Q: What surface of the target does the binder cover? The target is a DUF5666 domain-containing protein from Haladaptatus, possibly just one domain of it, and the binder is a nanobody, numbered sequentially along its chain rather than by an antibody scheme.

Target: MTLVQTLGDVELGERIRMTVDGDSTIEGEATPVDYDPEERLRVEIDGEEDSRVRRDVRADRKNGDWTTPKVRRYTPNQGDWAVRGVVTDVRIEER

Starting binder: QVQLQESGGGLVQAGGSLRLSCAASGNRYSFYYMGWYRQAPGKEREFVAAIFYDGDTDYADSVKGRFTISRDNAKNTVYLQMNSLKPEDTAVYYCASGGPDYWGQGTQVTVSS

The two are predicted to dock like this:
């Protein structure tokens, strides 16, 4: 299964584990907030130390091809979602 | 496709109030993050307020306590209640969605002293 297909199968409250940039790991409880197989995917992941900071994984479909999923971090008071890395592996835990 | 249309702008005296609306159409999933941004002449576009799928909100420091963002998921509409308006709030206000990736055309807010 592709990274997008695995992320698209995530259900509310499932825990996921991701490898980012081939070497670091992010894990947490997932909330699927956007998935359209023809347009885009967004999954929020909890576990940030500051609860005001939000974190997601985003991919978009362009001309029939998916972009590689990227981890983003939301900066409070600035309204900015900044890319923090590229997802290289993902699995759903406790399935 | 995603379309965002703002309304509710206008001319108001300092200390007054306005309520902006943003009606969204297109794929419903695209609207899980909605925000307001503004741009005054000669300045960069700046963040005003955001609302998330779970109802959590975020505000720029300059508007905290005066502005309130809310949403009506049944109507796919986001609102910005602006109270205690100041001349410094004069700008074109834009509704946005995604990160943001989609923008409305903007609505003018003019606050006179």
């Amino acid at each position: 299964m592709t990274l997008v297909q695995t992320l698209g199968d995530v259900e509310l409250g499932e825990r996921i584990r991701m490898t980012v940039d081939g070497d670091s790991t992010i894990e947490g409880e997932a909330t699927p907030v956007d998935y359209d197989p023809e347009e885009r995917l967004r999954v929020e992941i909890d576990g940030e130390e500051d609860s005001r900071v939000r974190r997601d994984v985003r991919a978009d479909r362009k001309n029939g091809d998916w972009t590689t999923p990227k981890v983003r971090r939301y900066t409070p008071n600035q309204g900015d979602w900044a890319v923090r890395g590229v997802v290289t592996d993902v699995r759903i835990e406790e399935r | 496709q995603v379309q965002l249309q703002e309304s509710g702008g206008g001319l108001v005296q300092a200390g007054g109030s306005l309520r902006l609306s943003c009606a969204a159409s297109g794929n419903r999933y695209s609207f899980y993050y909605m925000g307001w941004y503004r741009q005054a002449p000669g300045k960069e576009r700046e963040f005003v307020a955001a609302i998330f799928y779970d109802g959590d909100t975020d505000y720029a420091d300059s508007v905290k306590g005066r502005f309130t963002i809310s949403r009506d998921n049944a109507k796919n509409t986001v609102y910005l209640q602006m109270n205690s308006l100041k001349p410094e709030d004069t700008a074109v206000y834009y509704c946005a969605s995604g990160g943001p990736d989609y923008w409305g055309q903007g609505t003018q807010v003019t606050v006179s002293s």

A: It covers a set of strands and adjoining loops. The target presents arginines there, including R40, R54 and R58, alongside V33, Y74, W81 and the loop around N77. All three CDRs and part of the binder's framework make contact. The structures and the changes in binding are all computed, not measured. Each round tests a mutation against the parent, the best design so far.

Q: G98K alters a CDR3 glycine that grazes target R58. How does predicted binding shift, if at all?

A: It shifts sharply downward, and no reliable pose emerges. A positive lysine is probably unwelcome so near an arginine.

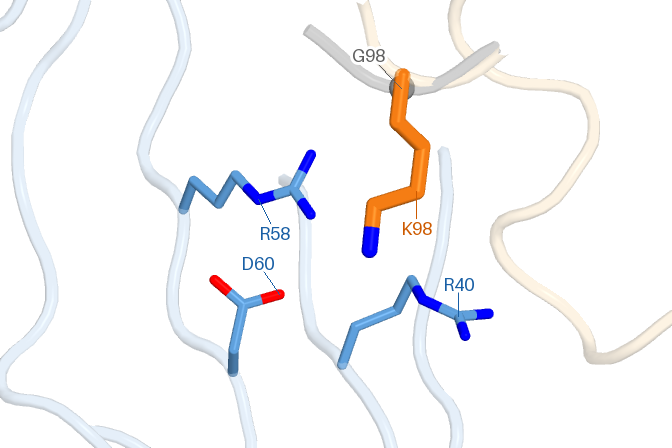
G98K overlaid on the parent's pose near target R40, R58 and D60, with the old side chain gray, the new one orange and target residues blue. The close-ups each come from a single predicted structure, whose polar contacts are dashed; the discussion ignores those that don't recur across predictions.

Q: Binder Y59, in CDR2, brushes target N77. Would the binder do better or worse after Y59H?

A: Neither, predicted binding is similar, so the parent stays. Histidine brushes N77 too, and binder Y102 gains a hydrogen bond to target E39 to no evident benefit.

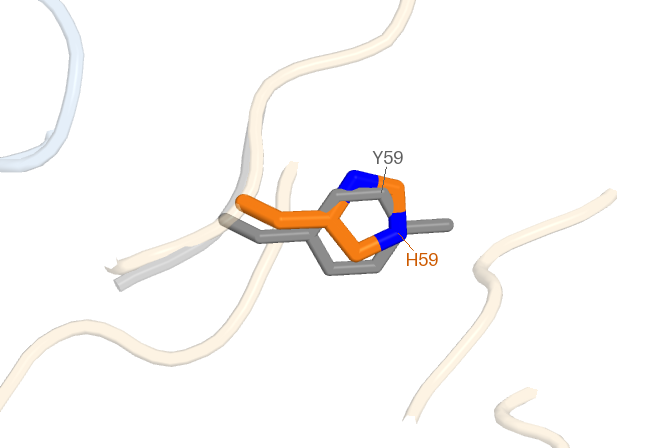
Y59H, with no target residue near enough to draw.

Q: Binder F52, in CDR2, rests against target R54, Y74 and W81. What's the verdict on F52Q?

A: Unfavorable: weaker predicted binding. Glutamine only skims target S51 and R54, and the pose moves. New contacts form elsewhere, but binder D54 and D56 lose their salt bridges to R54. The phenyl ring seems to hold this region in place.

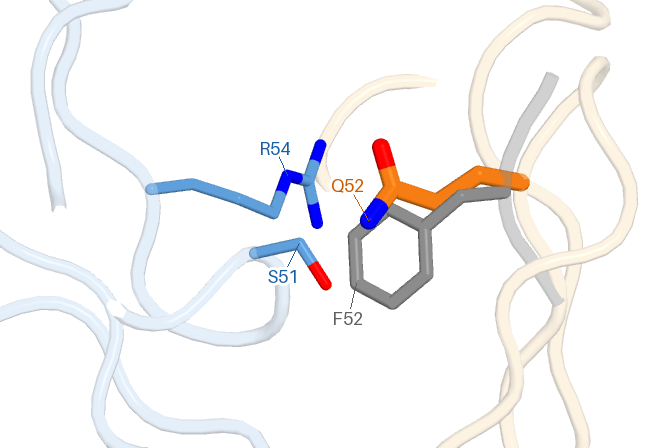
F52Q near target S51 and R54, with the parent overlaid on the new pose.

Q: F52Y adds a hydroxyl to that ring beside target R54, Y74 and W81. Is it an upgrade?

A: No, a large predicted downgrade, without a dependable pose. Being aromatic is apparently not enough. The site may lack room for the hydroxyl, or a partner for it.

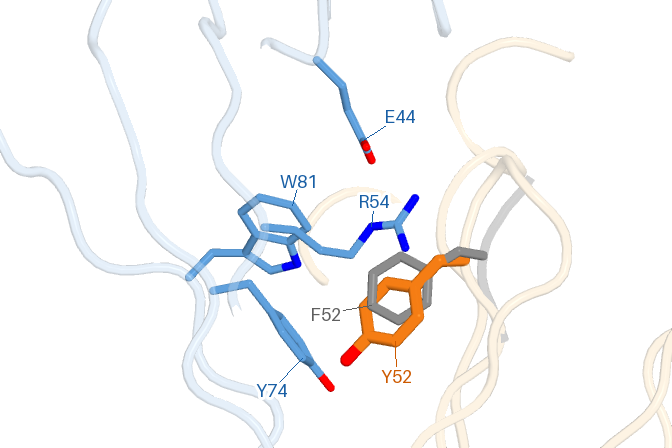
F52Y overlaid on the parent's pose among target E44, R54, Y74 and W81.

Q: F52T puts a small polar residue where the ring meets those same neighbors. Which way does binding move, if any?

A: Far downward in the prediction, with the binder's placement uncertain. Threonine is probably too short to span the surface that phenylalanine covers.

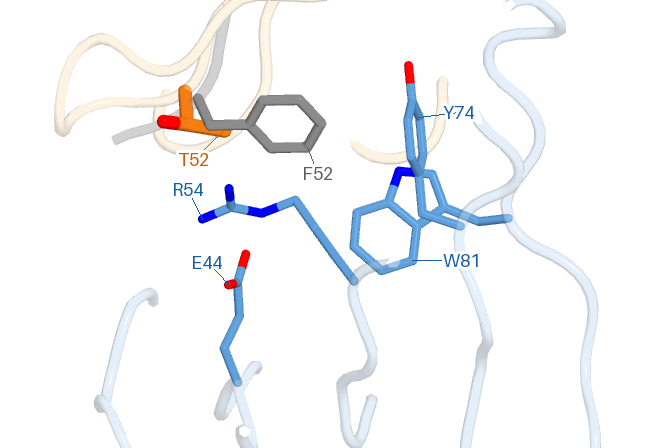
F52T overlaid on the parent's pose by target E44, R54, Y74 and W81.

Q: In CDR1, binder Y29 lightly touches target V33 and D34. Better or worse after Y29N?

A: Neither, it should be similar. Asparagine keeps a faint contact with D34, suggesting that the ring contributes little in this parent. The mutation is not kept.

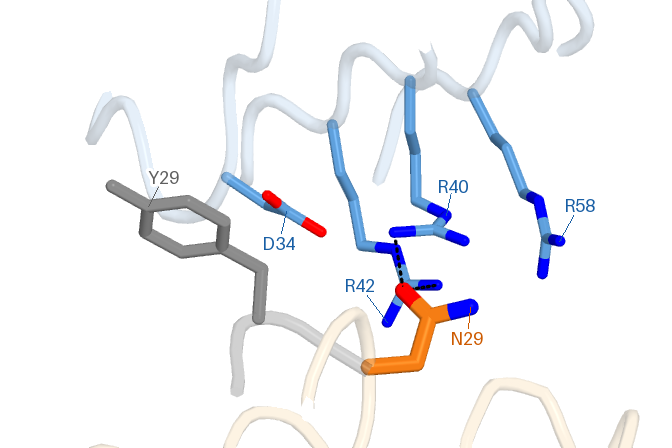
Y29N near target D34, R40, R42 and R58, with the parent overlaid on the new pose.

Q: Binder Y53, in CDR2, lies against target T31 and V33. What's the verdict on Y53V?

A: Unfavorable: binding is predicted to weaken, and the pose becomes doubtful. Valine is hydrophobic, but likely lacks the reach to cover that strand.

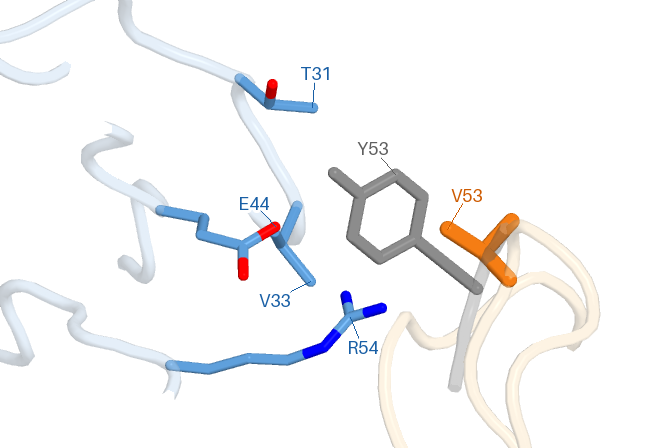
Y53V with target T31, V33, E44 and R54.

Q: Binder G99, in CDR3, makes glancing contact with target R72 and W81. Is G99K an upgrade?

A: No, a steep predicted downgrade, with no trustworthy pose. Repulsion from the arginine, crowding or the loss of glycine's flexibility could each be responsible.

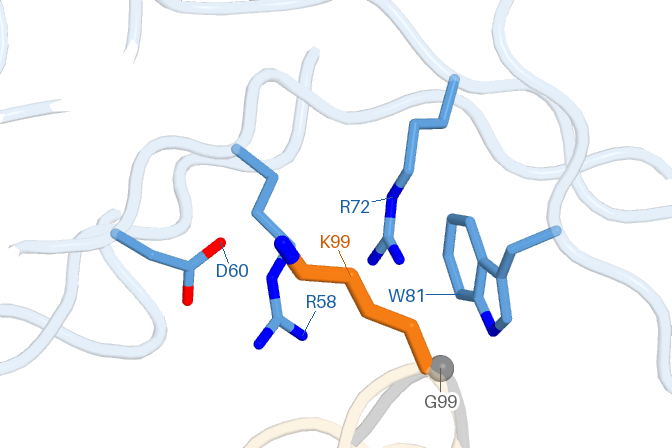
G99K overlaid on the parent's pose near target R58, D60, R72 and W81.

Q: Binder D101, also in CDR3, forms a salt bridge with target R58. How does binding respond to D101T?

A: The prediction drops a long way, and the complex has no clear arrangement. Neutral threonine cannot replace the charge pairing, which probably anchors this loop.

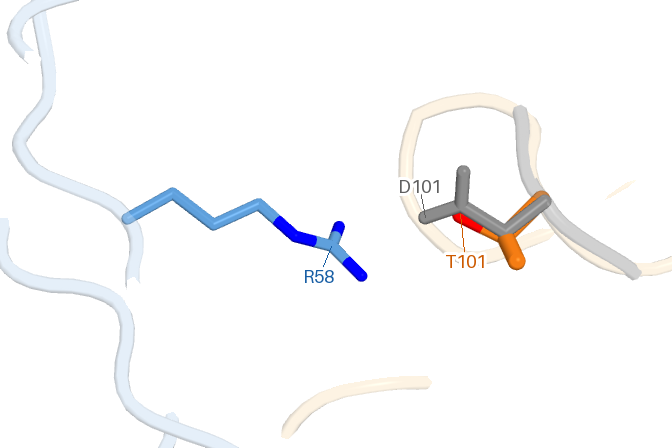
D101T overlaid on the parent's pose beside target R58.

Q: F52V swaps the ring against target R54, Y74 and W81 for a small nonpolar side chain. Better or worse?

A: Much worse, by the prediction, and no convincing pose forms. Hydrophobicity alone does not suffice. Taken with glutamine, tyrosine and threonine, this suggests a site that needs phenylalanine's particular size and flat, nonpolar shape.

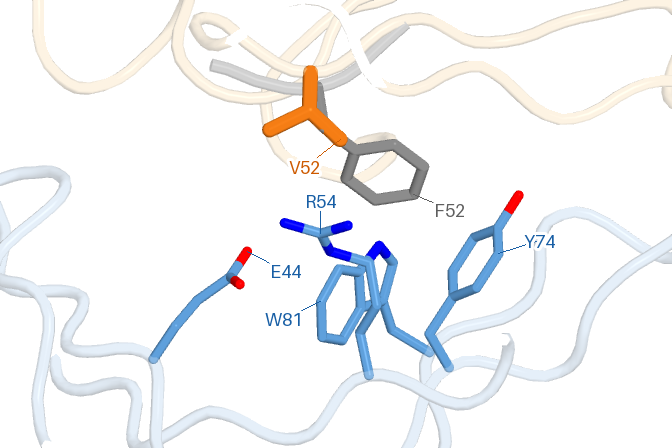
F52V overlaid on the parent's pose amid target E44, R54, Y74 and W81.

Q: Binder Y32, in CDR1, sits against target V33. What's the verdict on Y32P?

A: Favorable: stronger predicted binding, so this becomes the parent. Proline only grazes V33, while binder Y53 gains a hydrogen bond to target T31. The benefit may be indirect, with proline restraining CDR1 or making room for Y53 to settle.

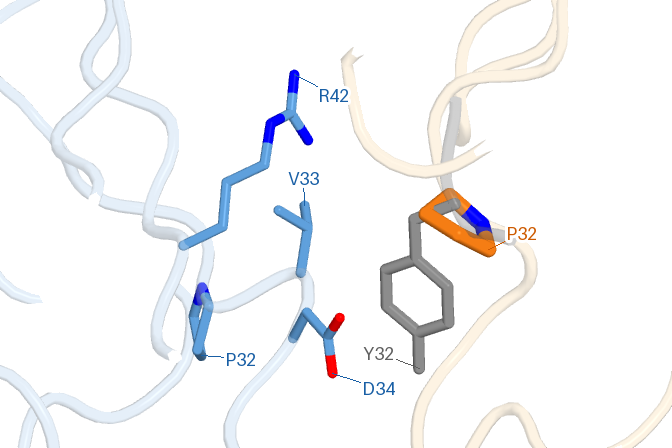
Y32P with target P32, V33, D34 and R42.

Q: In this parent, binder G98 brushes target R42 and R72. Is G98F an upgrade?

A: No, more of a predicted sidegrade, and glycine stays. The backbone at the new phenylalanine hydrogen-bonds to target R58. Since a bulky ring is tolerated, lysine's earlier trouble looks more like charge than size, although the parents differ.

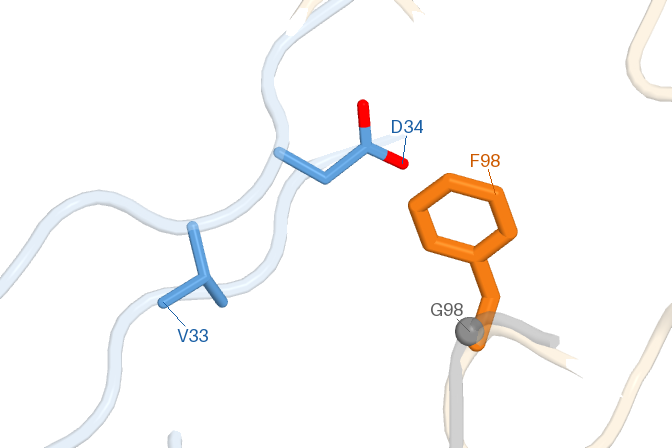
G98F with target V33 and D34.

Q: Binder Y53 now hydrogen-bonds to target T31 and lies against T31, V33 and E44. How does binding shift with Y53G?

A: Steeply downward in the prediction, leaving the pose unresolved. Glycine offers neither a ring for packing nor a hydroxyl, so it presumably leaves this patch uncovered.

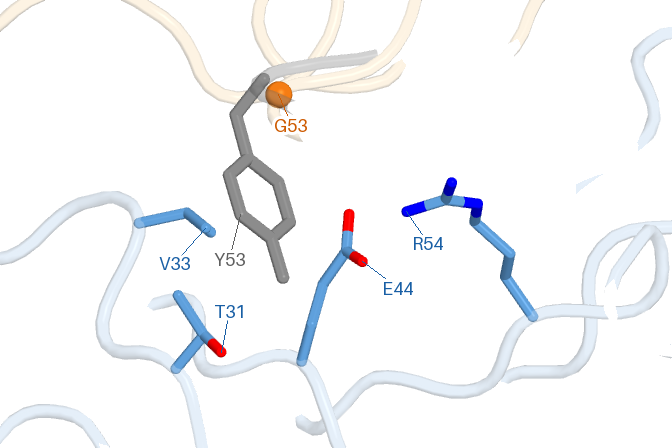
Y53G overlaid on the parent's pose near target T31, V33, E44 and R54.

Q: Binder D56, in CDR2, makes a salt bridge with target R54. Would binding be better or worse after D56V?

A: Better, as modelled, and the new parent carries both Y32P and D56V. Valine nestles against target S51 and R52, and binder D58 also comes to rest on R52. With binder D54 available to pair with R54, packing against this loop may be worth more than another charge.

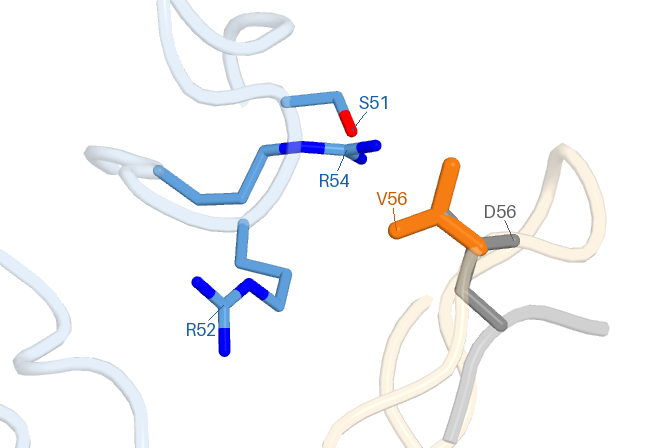
D56V with target S51, R52 and R54.

Q: Binder Y53 rests on target T31 in this parent. What's the verdict on Y53V here?

A: Unfavorable: much weaker predicted binding. Valine makes no lasting contact and the pose slides. The binder picks up packing on target P76 and R52, but loses contacts with D34, Q78 and G79. Once more, a short side chain seems unable to hold the binder in position.

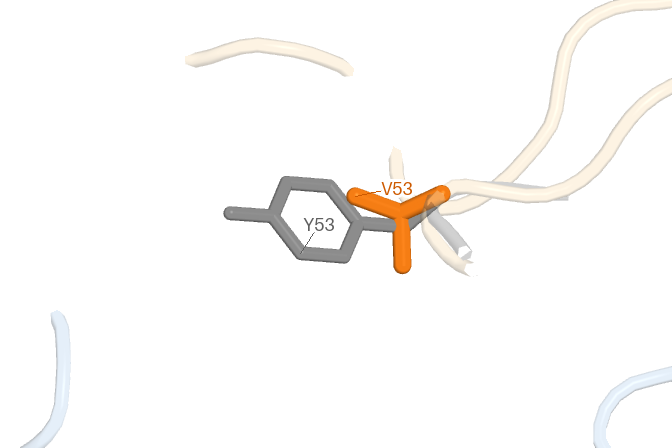
Y53V with the parent overlaid on the new pose and no target residue near enough to draw.

Q: Binder S30, in CDR1, hydrogen-bonded to target R40 at the start but has no persistent contact now. Is S30G an upgrade?

A: No, a predicted downgrade. Glycine makes no lasting contact either, and binder D101 loses its packing against target R58. The local contacts don't explain this, though glycine might loosen the loop.

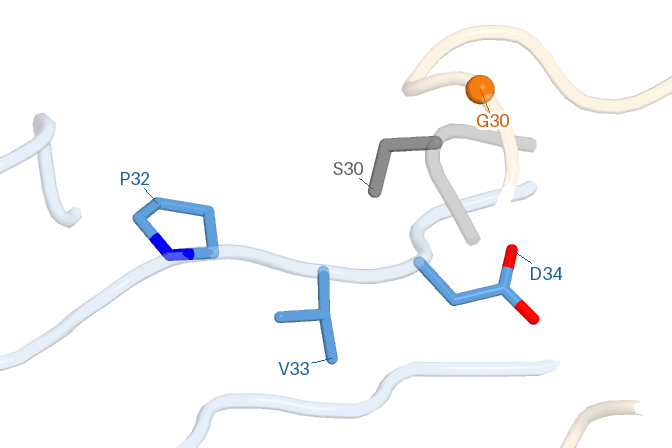
S30G with target P32, V33 and D34.

Q: The backbone of binder Y59 now hydrogen-bonds to target N77. Does Y59H shift binding in this parent?

A: It doesn't shift appreciably in the prediction, so tyrosine stays. Histidine only brushes N77, without that hydrogen bond. Two neutral results suggest that little depends on which of these rings sits here.

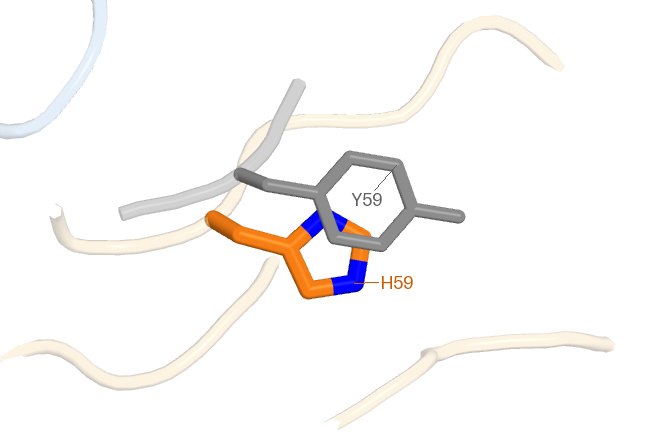
Y59H, again with no target residue within drawing range.

Q: Binder Y33, in CDR1, leans on target Y74 and W81. Better or worse after Y33D?

A: Better, according to the prediction, and it is kept. Aspartate forms a salt bridge with target R42, although it also sits near the like-charged E44. Binder Y102 gains a hydrogen bond to target E39, while binder F52, D58 and D101 lose packing on target W81, R52 and R58, respectively. The new charge pair plausibly outweighs those costs.

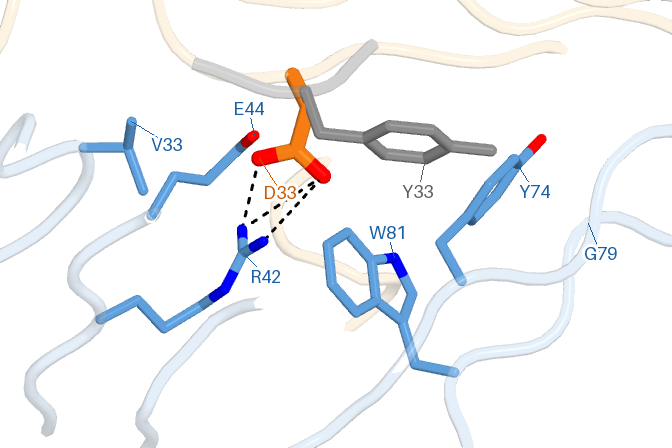
Y33D with target V33, R42, E44, Y74, G79 and W81.

Q: Which design comes out best overall?

A: The one carrying Y32P, D56V and Y33D. It is predicted to bind far better than the starting nanobody, and its interface is modelled with confidence.

Final binder: QVQLQESGGGLVQAGGSLRLSCAASGNRYSFPDMGWYRQAPGKEREFVAAIFYDGVTDYADSVKGRFTISRDNAKNTVYLQMNSLKPEDTAVYYCASGGPDYWGQGTQVTVSS

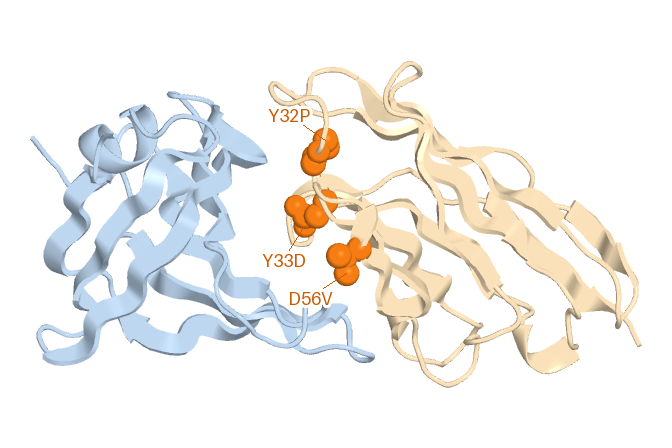
The final complex, with the target pale blue, the binder pale orange and the side chains that differ from the start as orange spheres.

Q: What does this target want from a binder?

A: The predictions favor acidic side chains placed against its arginines. Binder D101 pairs with target R58, and D33 with R42. Binder D54 and D58 likewise pair with target R54 and R52, though neither is tested by mutation. Not every acid is needed, since position 56 does better with a valine against target S51 and R52.

They also favor two particular rings in CDR2: phenylalanine at 52, against target R54 and Y74, and tyrosine at 53, across target T31, V33 and E44. In CDR1, proline is preferred to tyrosine at 32, and serine to glycine at 30. Binder Y37 and F47 hold the target's N77 to G79 stretch and Y102 meets E39 and R40, all likewise untested. Positions 29 and 59 tolerate the replacements tried.

The changes to avoid, on these predictions, are lysine at 98 or 99, removing the charge at 101, shrinking either CDR2 ring, and adding even a hydroxyl to F52.